Engineer: The target is a virulence factor domain-containing protein from Chloroflexota: MTAKYQIIYWRDIPAQVKMKIGRKRSSRPLSARFMAAVDAAAMQAGLTDSDGYMAEWRMGDCQEIPGEPEAFAEALVAQLEADYPGDRLRQMVKQGGWEA

The starting minibinder is: NRDGEVNDNGEYWRVIAYRYRRFVVVELYYKVGDGWKRLVPKLFPRRDPAIYELIDRIYELFGVDAEFVEADQ

Predicted structure:
């Protein structure tokens, strides 16, 4: 069984983890603060009601899931939550969604 | 769901499309707690092929199909 995942970003801000496990696709949301950061970054960049906002969504690299997919997804979400504390997200918002 | 694939569309994202006067409006929502927050409303002239390009892009990103609803207008 082939299991793969990719992280969905707005600019450099992660928003969601997508998984494909055989013929099933599933999503794991991050906490609401990530989408709040996306909203704030889009406002900072002036992209709130334009094609530019949608153009900044991207899919990260598609990678194989090691081990059991549900446990992996839970661990990945937890890692993303830990890797992006509030001050990191606030700085990215000031930069329009970019990390540097 | 498309092409026989199963996904969890609608649990975290919703897309609503409807007619409003001379336009089609596309609204994207994401789930926050027990409610929904609206992102990026966009208006198109009717029959604009860009409507379907946007709907397909949202499906590619978020796995959710648009719900076409009738407006009471």
């Amino acid at each position: 069984m082939t299991a793969k995942y990719q992280i969905i970003y707005w600019r450099d801000i992660p928003a969601q983890v997508k998984m494909k496990i055989g013929r099933k696709r599933s999503s794991r949301p991050l906490s609401a603060r990530f989408m709040a950061a996306v909203d704030a970054a889009a406002m900072q960049a002036g992209l709130t009601d334009s094609d530019g906002y949608m153009a900044e969504w991207r899919m990260g690299d598609c990678q194989e899931i090691p081990g059991e997919p549900e446990a992996f997804a839970e661990a990945l979400v937890a890692q993303l939550e830990a890797d992006y504390p509030g001050d990191r997200l606030r700085q990215m918002v000031k930069q329009g969604g970019w990390e540097a | 769901n498309r092409d026989g694939e199963v996904n969890d569309n609608g649990e975290y994202w919703r897309v609503i499309a409807y007619r409003y006067r001379r336009f089609v409006v596309v609204e994207l929502y994401y789930k926050v707690g027990d409610g929904w927050k609206r992102l990026v409303p966009k208006l198109f002239p009717r029959r604009d092929p860009a409507i379907y390009e946007l709907i397909d892009r949202i499906y590619e990103l978020f796995g959710v199909d648009a719900e076409f609803v009738e407006a009471d207008q």

All structures and binding changes here are computed, and none is confirmed by measurement.

Engineer: What would you expect from binder swaps Val6Ala+Phe62Arg? Val6 makes a backbone hydrogen bond with target Arg25, and Phe62 rests on target Trp57.

Analyst: Probably much weaker binding, with no reliable pose. Arginine may be a poor substitute for a hydrophobic ring against tryptophan.

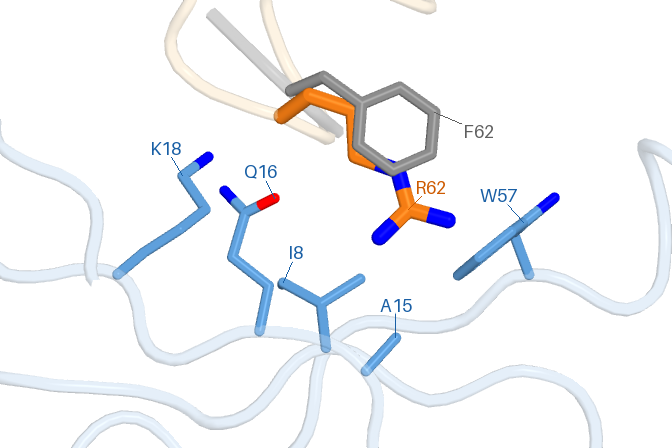
Phe62Arg overlaid on the earlier pose near target Gln16 and Trp57, with the old side chain gray, the new orange and target residues blue. Each close-up shows one of several predicted models, with close polar atoms joined by dashes; the text goes by what most predictions agree on, which may be fewer bonds.

Engineer: Gain, loss or no change from Lys37Gln+Phe62Met? Lys37 forms a salt bridge with target Asp39, and Phe62 meets Trp57.

Analyst: A large predicted loss, and the pose is uncertain. Removing either the charge or the ring could be responsible.

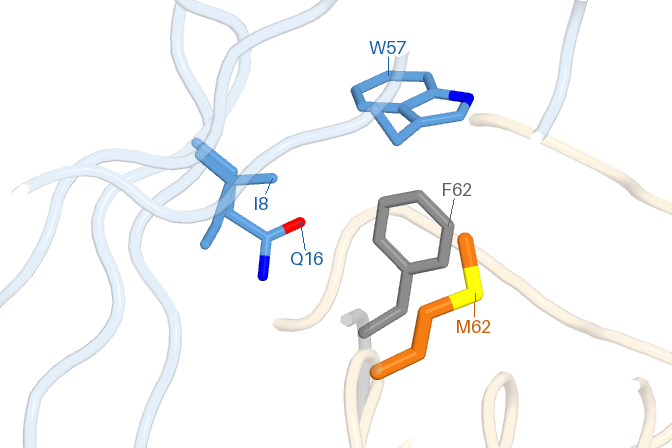
Phe62Met overlaid on the earlier pose near target Ile8, Gln16 and Trp57.

Engineer: Is Glu5Gln+Val32Ala predicted to strengthen or weaken binding? Glu5 pairs with target Lys20 and Arg25, while Val32 grazes target Ala32.

Analyst: Neither, so the baseline stays. In a shifted pose, Gln5 hydrogen-bonds to Arg25 and binder Val40 reaches target Ser50, perhaps offsetting the lost salt bridges.

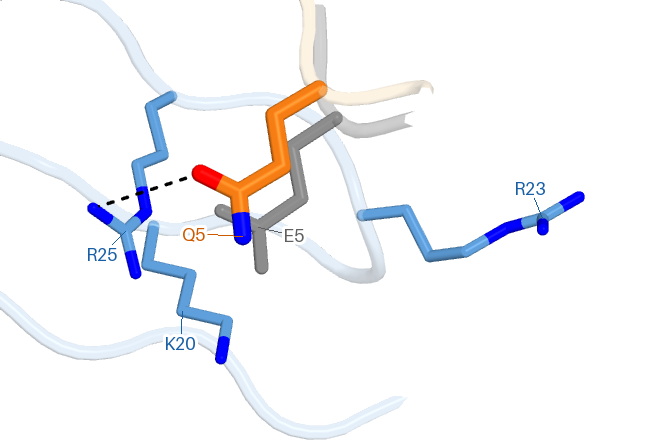
Glu5Gln with target Lys20, Arg23 and Arg25.

Engineer: What should Gly4Asp+Trp13Gln do? Gly4 brushes target Arg23, and Trp13 lies against target Met35.

Analyst: Probably little, and neither swap is kept. The pose moves, and Asp4 forms a salt bridge with Arg23, possibly compensating for Gln13 only skimming target Gln16 and Pro29.

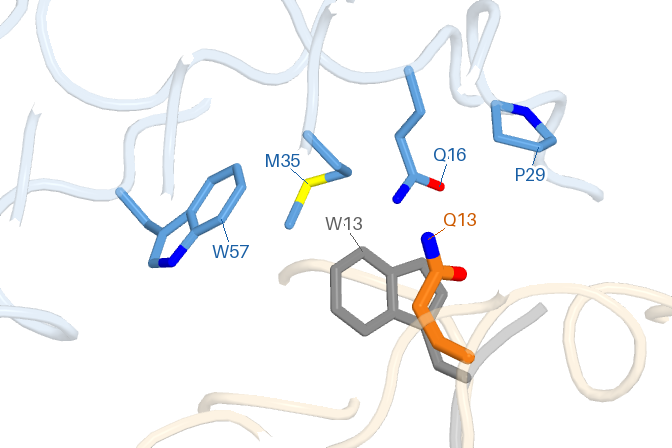
Trp13Gln with target Gln16, Pro29, Met35 and Trp57.

Engineer: Gain or loss from Asp3Glu+Leu54Thr? Asp3's backbone bonds to target Arg23, and Leu54 lightly touches target Met54.

Analyst: A predicted loss, without a dependable pose. Threonine is less hydrophobic and less suited to a helix than leucine, which may matter.

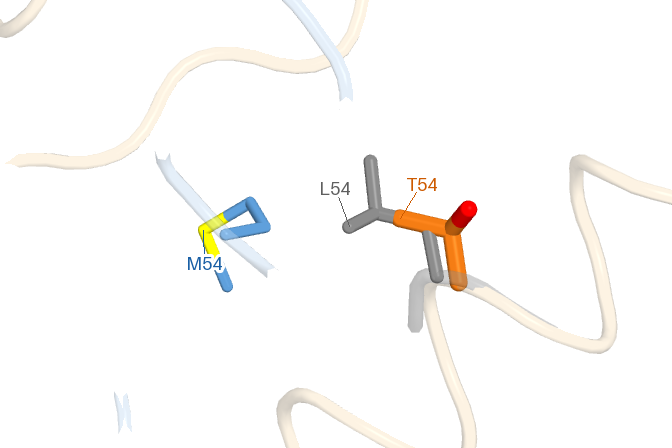
Leu54Thr overlaid on the earlier pose beside target Met54.

Engineer: Does Tyr30Met+Lys42Tyr strengthen or weaken binding? Tyr30 packs against target Met35 and hydrogen-bonds to Asp39, while Lys42 pairs with target Asp51.

Analyst: It is predicted to weaken it, leaving the placement unclear. Methionine lacks the hydroxyl and tyrosine the charge, so both acidic residues plausibly lose their partners.

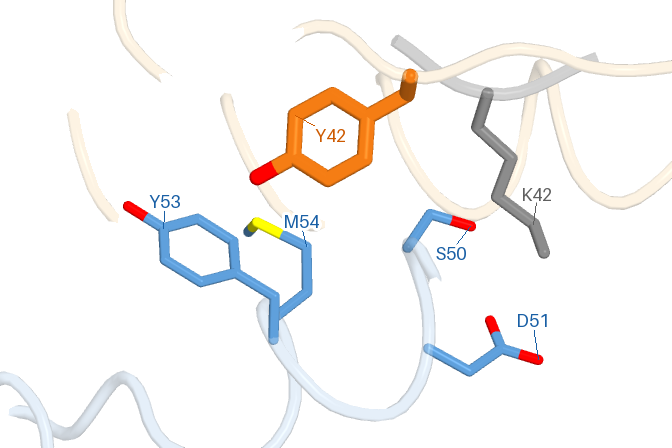
Lys42Tyr with target Ser50, Asp51, Tyr53 and Met54.

Engineer: What would you expect from Tyr30Arg+Arg57Glu? Tyr30 contacts Met35 and Asp39, and binder Arg57 hydrogen-bonds to the backbone of target Trp57.

Analyst: Probably far weaker binding, with no trustworthy pose. Glutamate cannot donate a hydrogen bond as arginine does, and Arg30 may cover Met35 poorly.

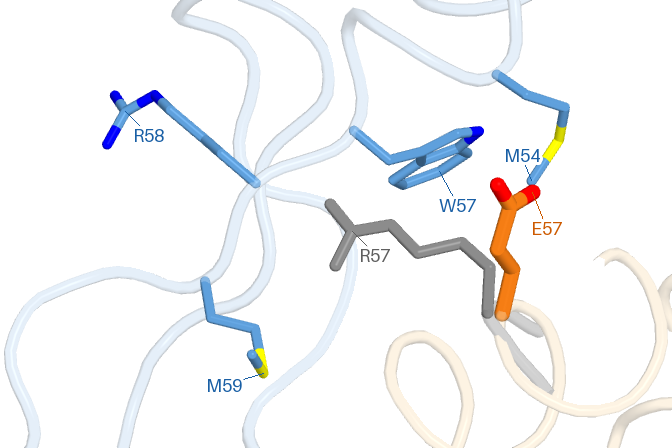
Arg57Glu overlaid on the earlier pose near target Trp57, Arg58 and Met59.

Engineer: Gain or loss from Val6Leu+Arg57Phe? The old residues hydrogen-bond to the target backbone at Arg25 and Trp57, respectively.

Analyst: A computed loss, with the pose unresolved. Leucine could retain a backbone bond, but phenylalanine's side chain has no donor, making it the likelier cause.

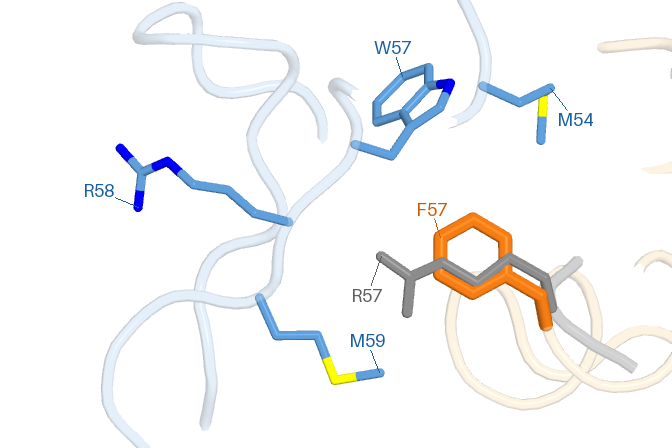
Arg57Phe with target Met54, Trp57, Arg58 and Met59.

Engineer: Is Gly4Trp+Glu60Leu predicted to strengthen or weaken binding? Gly4 grazes Arg23, while Glu60 lies on target Met59 and bonds through its backbone to target Lys18.

Analyst: To weaken it, and no convincing pose emerges. Tryptophan might constrain the loop, but the contacts offer no firm explanation.

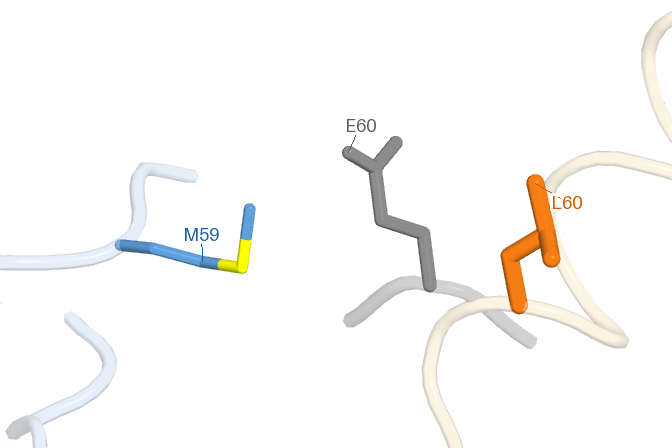
Glu60Leu overlaid on the earlier pose beside target Met59.

Engineer: What should Glu5Leu+Tyr30Leu do? Glu5 pairs with Lys20 and Arg25, and Tyr30 meets Met35 and Asp39.

Analyst: Probably weaken binding, with the pose in doubt. Leucine's side chain cannot make either residue's polar interactions, which may be the cost.

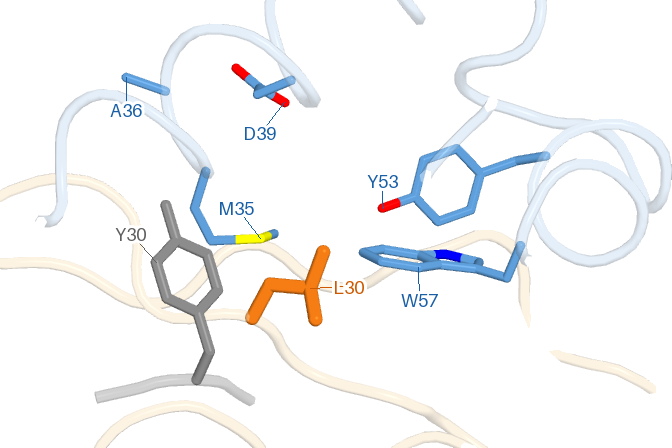
Tyr30Leu with target Met35, Ala36, Asp39 and Tyr53.

Engineer: Gain or loss from Leu39Ala+Ile58Met? Leu39 just reaches target Tyr53, and Ile58 skims target Met54.

Analyst: A large predicted gain, and this mutant becomes the baseline. Both new residues touch only lightly, but the pose shifts: binder Asn9 and Trp13 hydrogen-bond to target Ser27, and Trp13 meets Gln16. The smaller alanine may let the binder settle better, though neither swap is isolated.

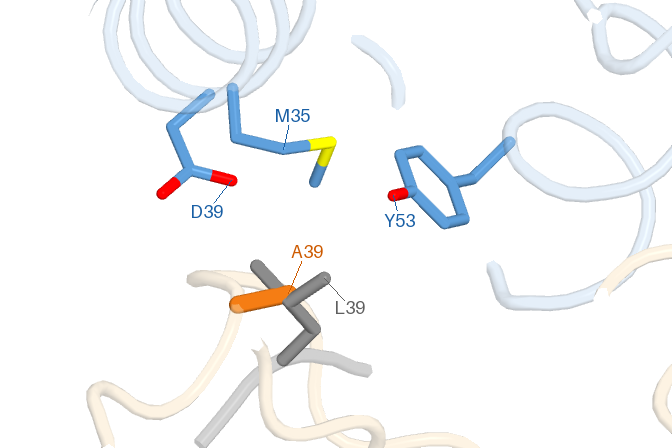
Leu39Ala with target Met35, Asp39 and Tyr53.

Engineer: Does Val32Leu+Phe62Leu strengthen or weaken binding? Val32 now sits against target Ala32, and Phe62 against Trp57.

Analyst: It is predicted to weaken it greatly. Leu32 keeps its contact, but Leu62 leaves Trp57, and binder Asn7, Asp8 and Tyr12 lose contacts at target Arg25 and Ser27. Every Phe62 replacement so far accompanies a large loss, suggesting the ring matters.

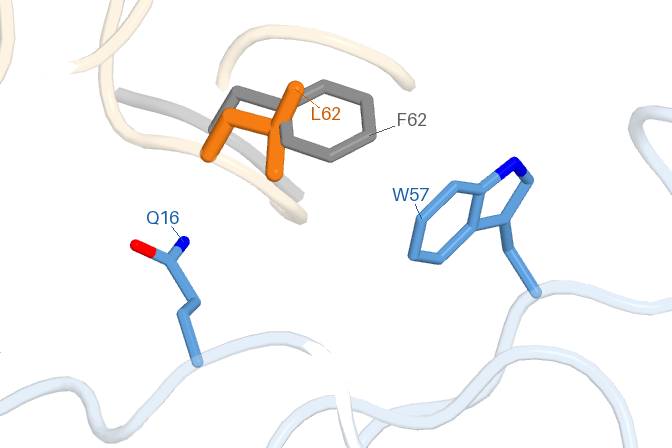
Phe62Leu with target Gln16 and Trp57.

Engineer: What would you expect from Gly4Asp+Val6Asp? Their backbones currently hydrogen-bond to Arg23 and Arg25, respectively.

Analyst: Probably stronger binding, so this becomes the baseline. Asp4 has no steady contact, Asp6 lies against target Lys24, and binder Val40 and Lys42 engage target Thr48, although Trp13 loses its Ser27 bond. Extra negative charge may suit the target's basic stretch from Arg23 to Arg25.

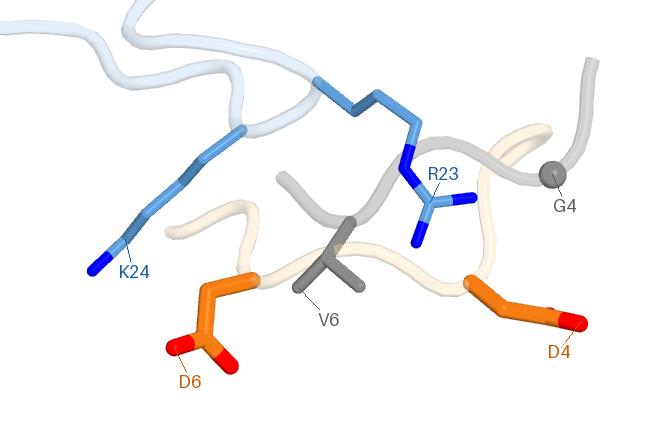
Gly4Asp+Val6Asp with target Arg23 and Lys24.

Engineer: Gain or loss from Asp6Tyr+Lys42Asn? Asp6 touches Lys24, and Lys42 shares a backbone hydrogen bond with Thr48.

Analyst: A large predicted loss. Tyr6 moves onto Arg25, Asn42 has no lasting contact, and binder Asp8 loses its Ser27 bond. New salt bridges from Asp4 to Lys20 and Arg25 apparently cannot compensate.

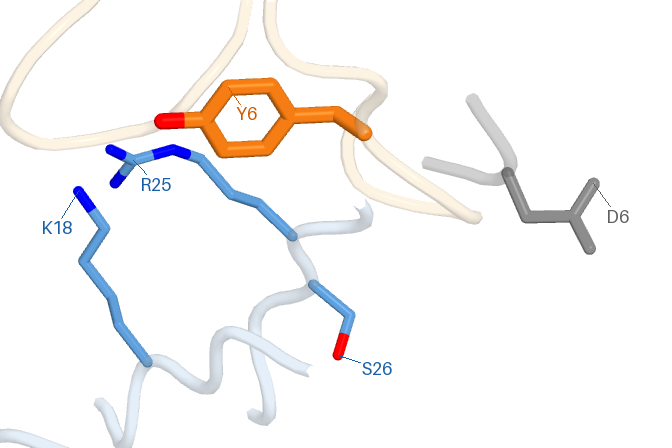
Asp6Tyr near target Lys18, Arg25 and Ser26, with the old binder overlaid on the new pose.

Engineer: Is Ala39Leu+Leu61Ile predicted to strengthen or weaken binding? Ala39 brushes target Met35, Asp39 and Tyr53, while Leu61 rests on Trp57 and its backbone bonds to Gln16.

Analyst: To weaken it. Ile61 keeps those contacts and adds Lys18, and Leu39 presses on Tyr53. But the pose shifts, and binder Asp8, Val32 and Val40 lose contacts, perhaps because the restored leucine needs more room.

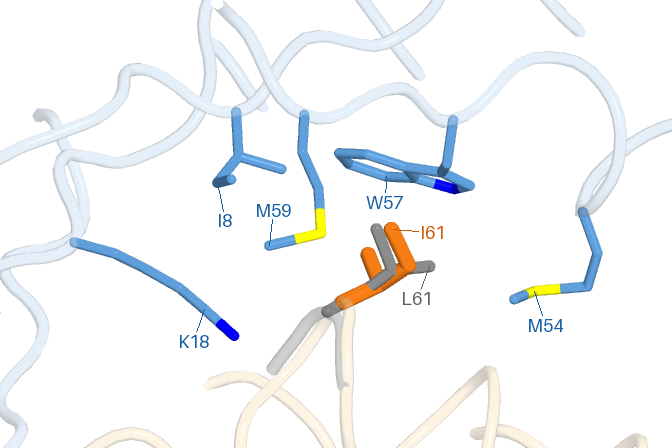
Leu61Ile with target Lys18, Met54, Trp57 and Met59.

Engineer: What should Tyr30Glu+Leu54Ser do? Tyr30 contacts Met35 and Asp39, and Leu54 now packs against Met54.

Analyst: Probably weaken binding sharply, with no credible pose. Glutamate may repel target Asp39, and serine offers Met54 little hydrophobic surface.

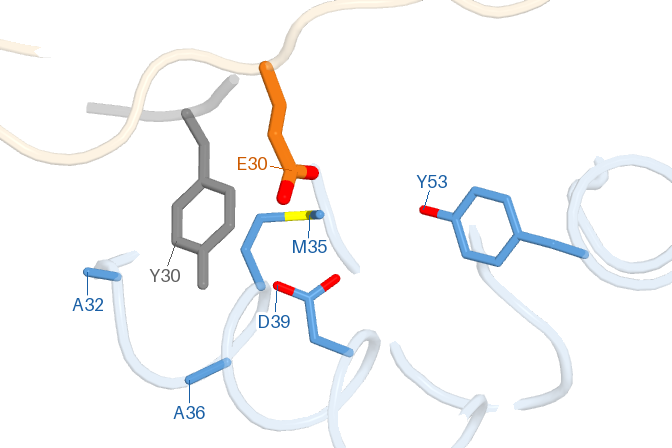
Tyr30Glu with target Met35, Ala36, Asp39 and Tyr53.

Engineer: Gain or loss from Asp8Trp+Lys42Phe? Asp8 hydrogen-bonds to the backbone of Ser27, and Lys42 to that of Thr48.

Analyst: A large computed loss. Trp8 covers target Lys18, Arg25 and Ser26, while Phe42 meets target Asp49, Ser50 and Tyr53. Both hydrogen bonds disappear, as does binder Val40's bond to Asp39, and the added packing seems a poor exchange.

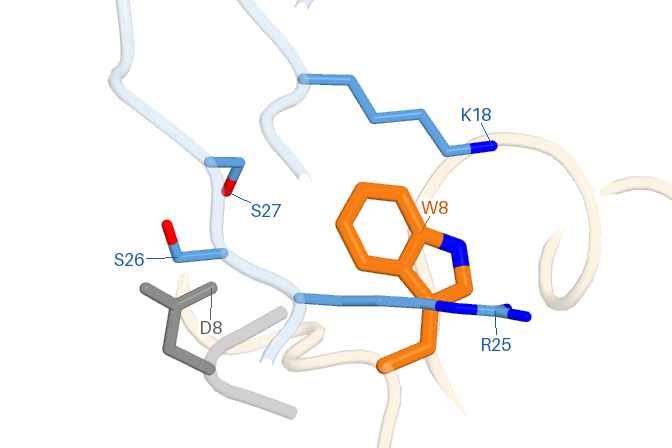
Asp8Trp near target Lys18, Arg25, Ser26 and Ser27, with the old binder overlaid on the new pose.

Engineer: Which design comes out best?

Analyst: The one carrying Gly4Asp+Val6Asp+Leu39Ala+Ile58Met, with a confidently modelled interface and far better predicted binding than the start: NRDDEDNDNGEYWRVIAYRYRRFVVVELYYKVGDGWKRAVPKLFPRRDPAIYELIDRMYELFGVDAEFVEADQ

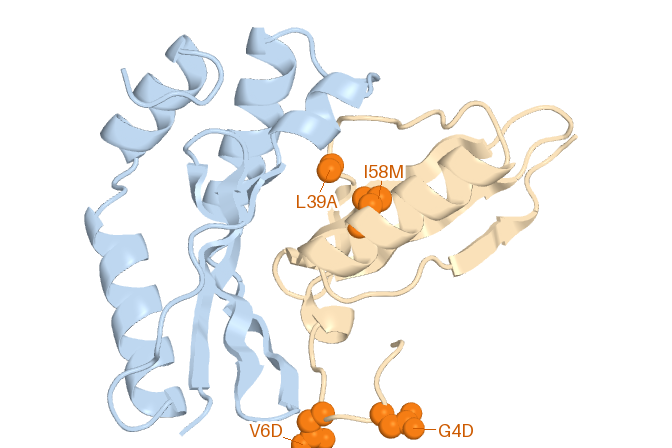
The final complex, with the target pale blue, the binder pale orange and the changed side chains as orange spheres.

Engineer: What does this target want from a binder?

Analyst: The predictions favor an acidic loop, binder residues 3 to 8, along target Arg23 to Ser27. They favor aromatic Tyr30 against target Met35, with its hydroxyl available to Asp39, and Trp13 packing nearby. On the binder's helix, Leu61 and aromatic Phe62 cover target Trp57, Arg57 donates a hydrogen bond to that residue's backbone, and hydrophobic Leu54 meets target Met54. A small residue at binder position 39, together with Met58, suits a pose in which binder residues 40 to 44 contact the target around Thr48 and Tyr53.

They disfavor replacing Tyr30, Lys42, Arg57 or Phe62, making Leu54 polar, and trading loop hydrogen bonds for bulky rings. Because every mutant combines swaps, each single-position preference remains an inference.